# Redesigning a nanobody against an Azoarcus rhodanese domain

The target was a rhodanese domain-containing protein from Azoarcus.

Target sequence: MDDAIAAVLGRAQGRAREGAYGYCGSLTPAEAWAVMEARPQAKLVDIRAWQECALVGHVPGAFEIEFRRFPDWTPAPEFVAEVSARLARGDLILLLGRTTGRADEAGRVLAGEGFRQVYIVLEGFEGEADAEGRRIVNGWRQAGLPWYQT

Starting nanobody, numbered sequentially like the target: EVQLLESGGGLVQPGGSLRLSCAASGRATSDLEFGWFRQAPGKGREFVATIFVDYGKTYYGDSVKGRFTISRDNSKNTAYLQMNSLRAEDTAVYYCAAVYDGGFNYGNERVYTYWGQGTQVTVSS

Folding the sequences together gives this model.
């Protein structure tokens, strides 16, 4: 393991210990990208609703597995089954939501199902809104990381 | 896990005012959208108000528009409901509710993941 990536993962794990997350850690978008660049086997899972991915944007190479269904945001009953069908319990998994909240929820669910290396991506795809409702403060897109819209 | 604690309920005369508070604890509470619902005796829950994350956009049920104001203080992780010009019909248990990224269907109680215990508001002379 690259010493720099070990430090990134160590910081992520430290946040989880301090916050009692119930899963392995949290990464900023830049940290998550660095892990993905160094670890091609890392799996980015976009847990947003399919409408969010289709209308707001996709991350290249992400597994798109919705955690909560639009418009009522009820839990998707297939979430764990779909993750299990596509990923192994030992995989390095990075969860990406709109912001942080749904990713935190999904991380606890997956850790409770025996997934051993679950991290969340802080800030999410869109990040925080500013005082005027603009999504230009933080997040995957504001960090300049790859994304596309079809 | 997010927990919500309401306070500020009580007995008030018609035409009076009350301010309800909802303190949120847990992780990522700055990402929460807050709503207020109420339940009068023998009735279902009624949407009262919602406030969105970060830009403070607010929406109100028709029965409370112009009288109630929802607000939030992110430094305290607390939402407020200022209730003015209270009427007997406002007598109810008021519930704070919260959700991540709910937005579109804010008037539907099923959108909200986290709920407080409720606080009683009684408007009578």
């Amino acid at each position: 393991m690259d010493d720099a990536i070990a430090a990134v993962l160590g910081r992520a794990q430290g946040r989880a210990r301090e916050g009692a997350y119930g899963y392995c850690g949290s990464l900023t978008p830049a940290e998550a990208w660095a892990v993905m660049e160094a670890r091609p086997q890392a799996k980015l899972v976009d847990i947003r609703a399919w409408q969010e991915c289709a209308l707001v944007g996709h991350v290249p190479g992400a597994f798109e597995i919705e955690f909560r269904r639009f418009p009522d945001w009820t839990p998707a009953p297939e979430f764990v089954a779909e993750v299990s069908a596509r990923l192994a319990r030992g995989d390095l998994i990075l969860l990406l939501g709109r912001t942080t909240g749904r990713a935190d929820e999904a991380g606890r669910v997956l850790a409770g199902e025996g997934f051993r290396q679950v991290y969340i991506v802080l800030e999410g795809f869109e990040g925080e809104a500013d005082a005027e409702g603009r999504r230009i403060v933080n997040g995957w897109r504001q960090a300049g990381l790859p994304w596309y819209q079809t | 896990e997010v927990q919500l604690l309401e306070s500020g309920g009580g007995l008030v005369q018609p035409g009076g005012s009350l301010r309800l508070s909802c303190a949120a604890s847990g992780r990522a509470t700055s990402d929460l959208e807050f709503g207020w619902f109420r339940q009068a005796p023998g009735k279902g829950r009624e949407f009262v108000a919602t406030i969105f994350v970060d830009y403070g956009k607010t929406y109100y049920g028709d029965s409370v528009k112009g009288r109630f104001t929802i607000s939030r203080d992110n430094s305290k992780n607390t939402a407020y409901l200022q209730m003015n010009s209270l009427r007997a019909e406002d007598t109810a248990v008021y519930y704070c509710a919260a959700v991540y990224d709910g937005g579109f269907n804010y008037g539907n109680e099923r959108v909200y993941t986290y709920w407080g215990q409720g606080t009683q508001v009684t408007v009578s002379s």

All structures and binding outcomes described here came from computational prediction, and none was measured.

## CDR3 beside the target's W73

The first variant carried G102→P in the binder's CDR3, and the predicted change in binding was a decrease. In the starting design, G102 made a backbone hydrogen bond to the target's W73. With proline there was no reliable pose to inspect. Proline restricts the backbone and lacks an amide hydrogen, which may not have suited the loop as it then sat.

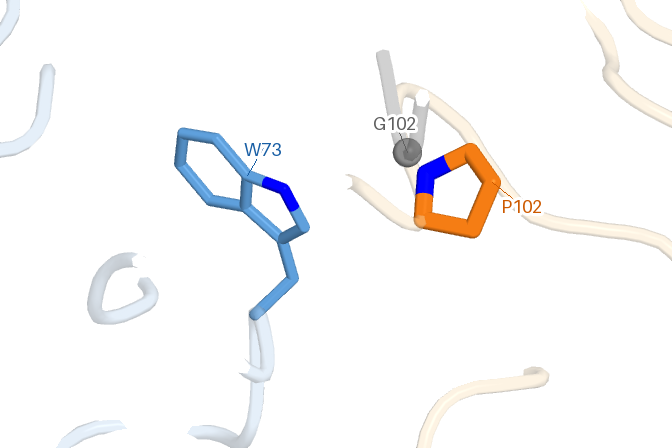
The G102→P swap beside the target's W73, with the old side chain in gray, the new one in orange and target residues in blue. Only one of the repeated predictions is pictured each time, with dashes for its possible hydrogen bonds; the text goes by what most predictions agree on, which may be fewer bonds.

The next variant combined Y55→G in CDR2 with G102→L, F104→S and Y106→L in CDR3, and our calculations indicated that it disfavored complex formation. The binder's Y55 had rested against the target's E132 and G133, and its F104 against the target's F70, while Y106 had no consistent partner. The variant could not be placed with confidence, and no single swap could be blamed.

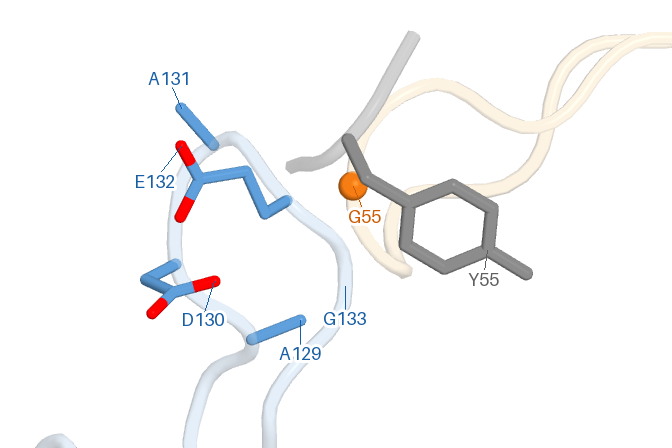
The Y55→G swap, with the target's A129 through G133.

For G102→L alone, computed binding was weaker. The pose was again uncertain, so the fate of the hydrogen bond to the target's W73 could not be read.

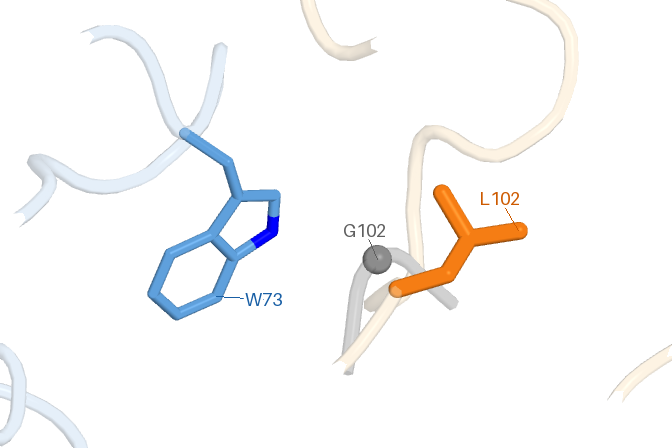
The G102→L swap beside the target's W73.

G102→N was predicted to hurt binding, and it too left the complex poorly defined. Since cyclic, hydrophobic and polar replacements had all fared alike, the starting loop probably depended on glycine's small size or backbone freedom for its approach to the target's W73.

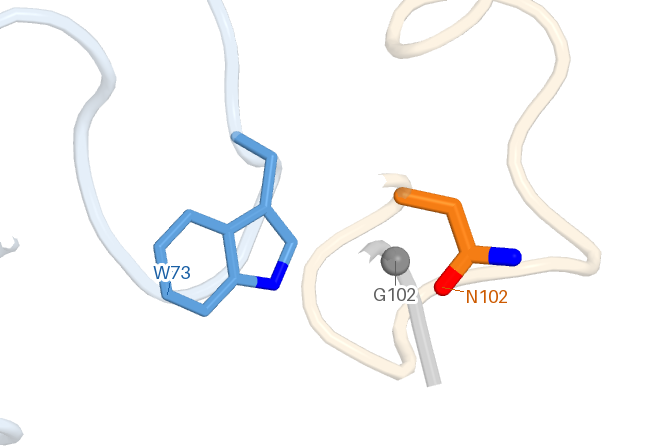
The G102→N swap beside the target's W73.

## CDR2 and the target's A129

With D54→T, predicted binding decreased. The binder's aspartate had lain against the target's A129, and the threonine variant gave no dependable pose. The swap removed a charge and added a branch near the backbone, but the contacts did not show whether either mattered.

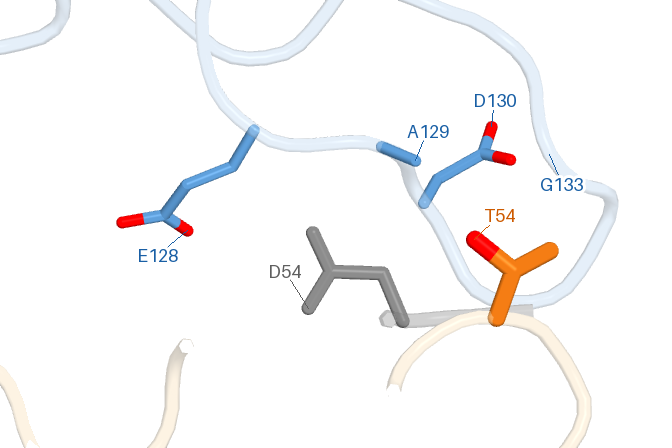
The D54→T swap, with the target's E128, A129, D130 and G133.

## CDR3 from the target's F70 to its E105

The calculations indicated that F104→G disfavored the complex. It removed the binder ring that had sat against the target's F70, and no convincing pose emerged. Losing that aromatic surface, or loosening the loop with another glycine, could account for the result.

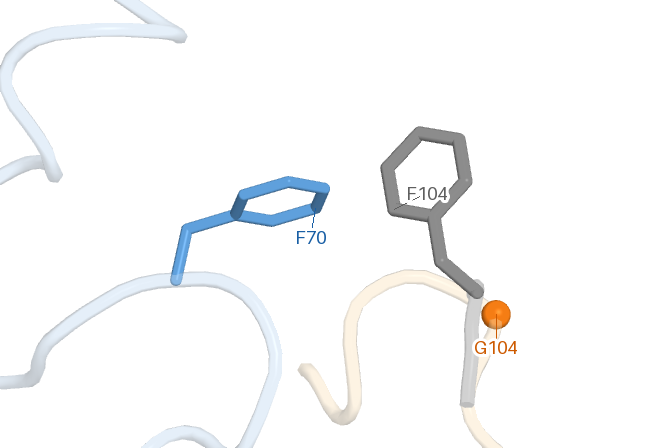
The F104→G variant laid onto the earlier design's pose, with the target's F70.

Computed binding for F104→Y was much tighter, and this variant replaced the starting design as the incumbent. The ring now lay against the target's P71 instead of F70. The binder's N105, V111 and T113 gained hydrogen bonds to the target's D72 backbone, R68 and E105, respectively. Meanwhile, the binder's G102 lost its bond to the target's W73, and Y55 and V111 gave up some packing. The benefit seemed to come from a resettling of CDR3, since the new hydroxyl had no evident partner.

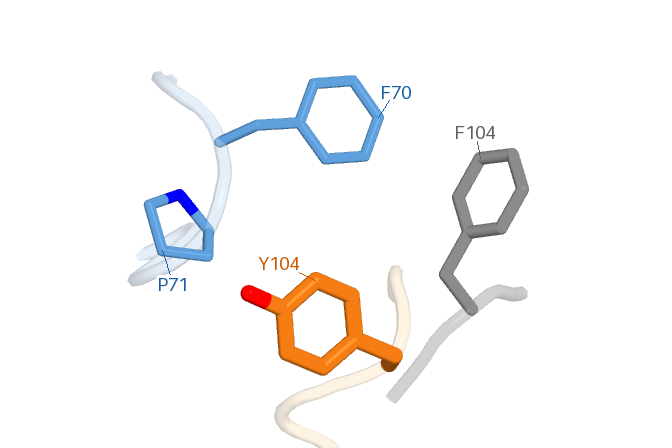
The F104→Y swap, with the target's F70 and P71.

Y114→H, at the end of CDR3, was predicted to hurt binding badly. The binder's tyrosine had packed against the target's E105 and hydrogen-bonded to both E105 and R108 on that helix. Histidine yielded no trustworthy pose, perhaps because its shorter side chain could not reach those partners.

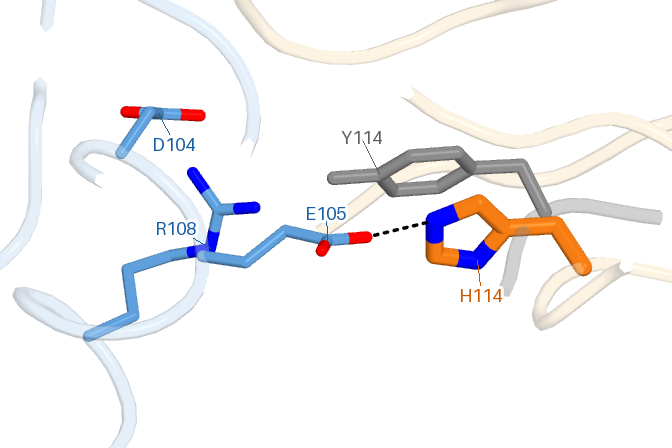
The Y114→H swap, with the target's D104, E105 and R108.

The predicted effect of V111→I was a large decrease in binding. Isoleucine kept the backbone hydrogen bond to the target's R68 but lost valine's packing against the target's W73. The binder's D101 also lost its backbone bond to that tryptophan, and its Y114 let go of the target's E105, although Y55 regained the target's G133. The extra carbon may have pushed the loop out of a close fit.

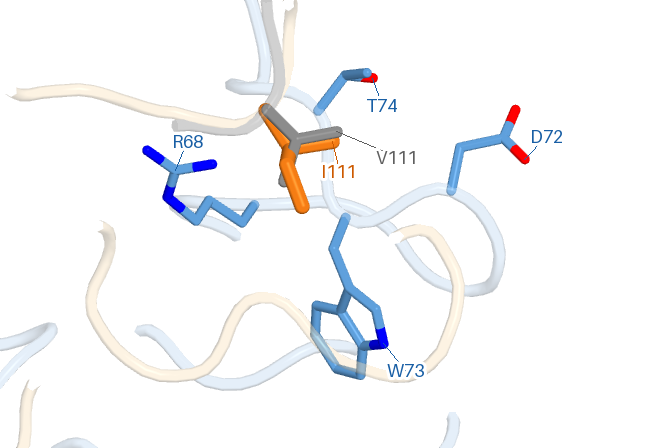
The V111→I swap, with the target's R68, D72, W73 and T74.

## CDR1 and the patch around the target's Y21

Our calculations indicated that A28→F in CDR1 favored complex formation, and it was carried forward. Alanine had only grazed the target's T100, whereas phenylalanine lay against the target's Y21, T100, D104, I120 and L122. The neighboring binder residue R27 gained hydrogen bonds to the target backbone at A20 and Y21. Covering this largely hydrophobic patch apparently outweighed the loss of contact between the binder's Y114 and the target's E105.

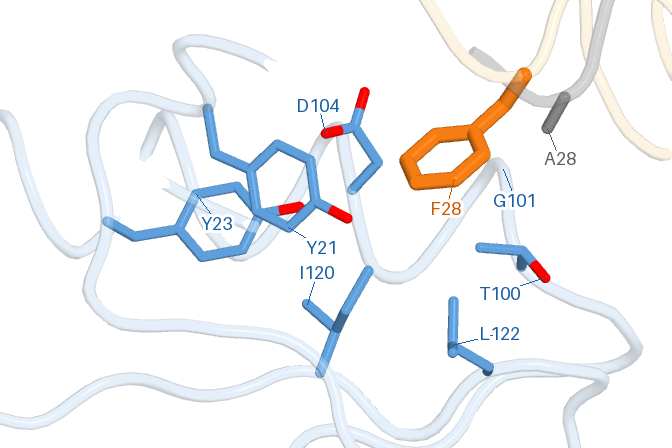
The A28→F swap, with the target's Y21, Y23, T100, G101, D104, I120 and L122.

## CDR3 around the target's R98 and R68

For Y55→G, Y100→I, D101→E and N105→L together, computed binding was much weaker. The binder's G55 no longer reached the target's E132 and only brushed A131. Its I100 kept the target's G101 but lost E105, and its L105 traded a hydrogen bond to the target's D72 backbone for packing on P71 and D72. The binder's E101 retained the salt bridge to the target's R102 and added hydrogen bonds along the target backbone from T99 to R102. The binder's Y104 also picked up the target's E52 and W73. These gains evidently did not compensate, though the responsible swap could not be singled out.

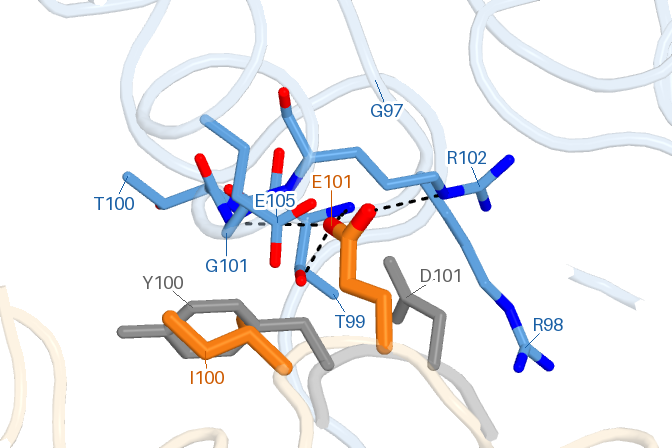
The D101→E and Y100→I swaps, with the target's G97 through R102 and E105.

G103→Y was predicted to help binding, and the variant became the incumbent. The binder's glycine had scarcely met the target's W73. Tyrosine settled against the target's E52, F70, W73 and R98 and hydrogen-bonded to E52. A ring with a polar tip plausibly suited this mixture of aromatic and charged neighbors. Elsewhere, the binder's D31 gained a hydrogen bond to the target's T99, and its Y114 recovered the bond to the target's E105.

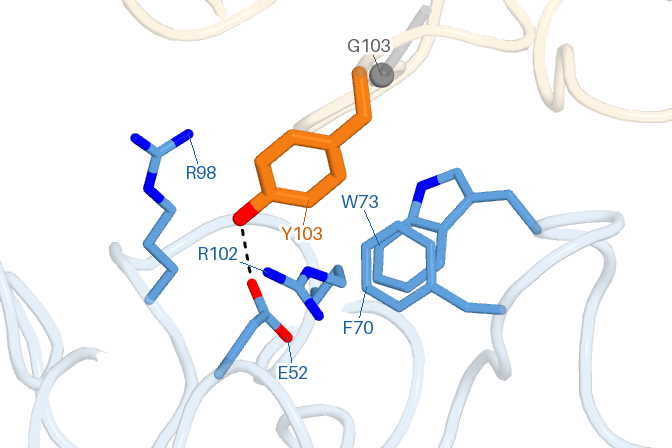
The G103→Y swap, with the target's E52, F70, W73, R98 and R102.

T113→D brought a decrease in predicted binding. The binder's threonine had hydrogen-bonded to the target's R68. Aspartate turned that into a salt bridge but also put a negative charge near the target's E105. Repulsion there probably cost more than the new ion pair returned.

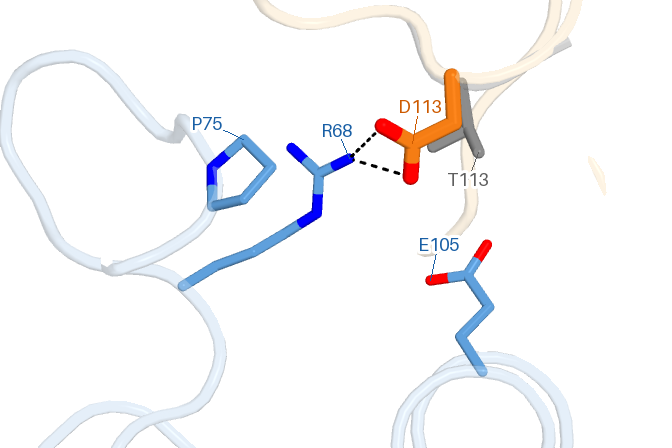
The T113→D swap, with the target's R68, P75 and E105.

## Across the CDRs

The calculations indicated that E33→D, D54→T, G102→P and Y104→F together favored the complex, and all four were kept. Binder position 33, in CDR1, had no lasting target contact before or after. The binder's D54 had by now formed salt bridges with the target's R98 and R135, and threonine replaced these with a hydrogen bond to R135. Proline, like the glycine before it, only skimmed the target's W73. The binder's Y104 had lost steady contact, and the restored phenylalanine packed against the target's F70, while the binder's D101 lost some packing on the target's R102.

The contacts did not clearly explain the gain, and no swap could take sole credit. D54→T and G102→P had each lowered predicted binding in the starting design, so their effects seemed to depend on context. With its backbone bond already gone and Y103 beside it, binder position 102 may have become able to accept proline.

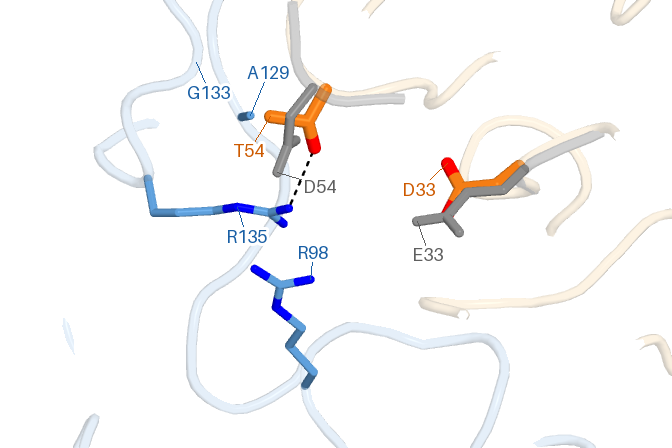
The D54→T and E33→D swaps, with the target's R98, A129, G133 and R135.

Computed binding for R27→M in CDR1 was essentially unaltered, and the incumbent stayed. Arginine had hydrogen-bonded to the target backbone at A20 and Y21, packed against Y21 and formed a salt bridge with the target's D104, but it also sat near the target's positive R108. Methionine simply packed against the target's G19 and Y21. Relief from repulsion may have offset the lost polar contacts.

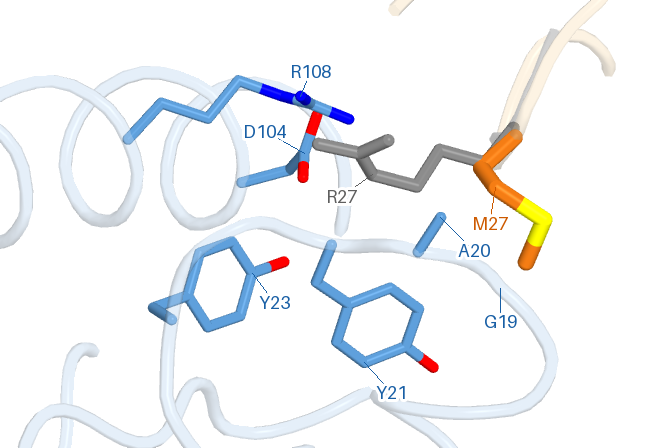
The R27→M swap, with the target's G19, A20, Y21, Y23, D104 and R108.

## What the target wants from a binder

The best design carried A28→F, E33→D, D54→T, G102→P and G103→Y, with position 104 back at phenylalanine. Its interface was confidently modelled, and its predicted binding was far better than that of the start.

Final sequence: EVQLLESGGGLVQPGGSLRLSCAASGRFTSDLDFGWFRQAPGKGREFVATIFVTYGKTYYGDSVKGRFTISRDNSKNTAYLQMNSLRAEDTAVYYCAAVYDPYFNYGNERVYTYWGQGTQVTVSS

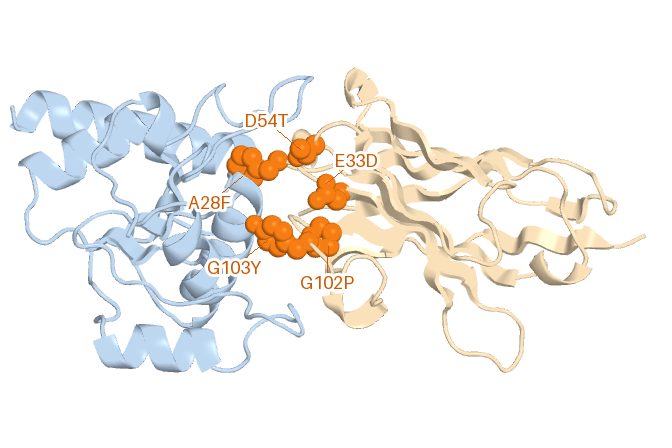
The final complex, with the target in pale blue, the binder in pale orange and the side chains that differ from the start as orange spheres.

The predictions favored aromatic side chains at two binder positions that began small: phenylalanine at 28, against the target's Y21, I120 and L122, and tyrosine at 103, among the target's E52, F70, W73 and R98. They also favored keeping a ring at binder position 104, valine at 111 against the target's W73, and tyrosine at 114 to reach the target's E105 and R108.

The modelled interface further rested on the binder's D101, paired with the target's R98 and R102, and on its Y55 and Y100, although these were never varied alone. Binder position 27 accepted arginine or methionine, while the preferences at 54 and 102 depended on the rest of the design.

The predictions argued against glycine at binder position 104, extra bulk at 111, the shorter histidine at 114 and a negative charge at 113, where neutral threonine could engage the target's R68 without repelling its E105.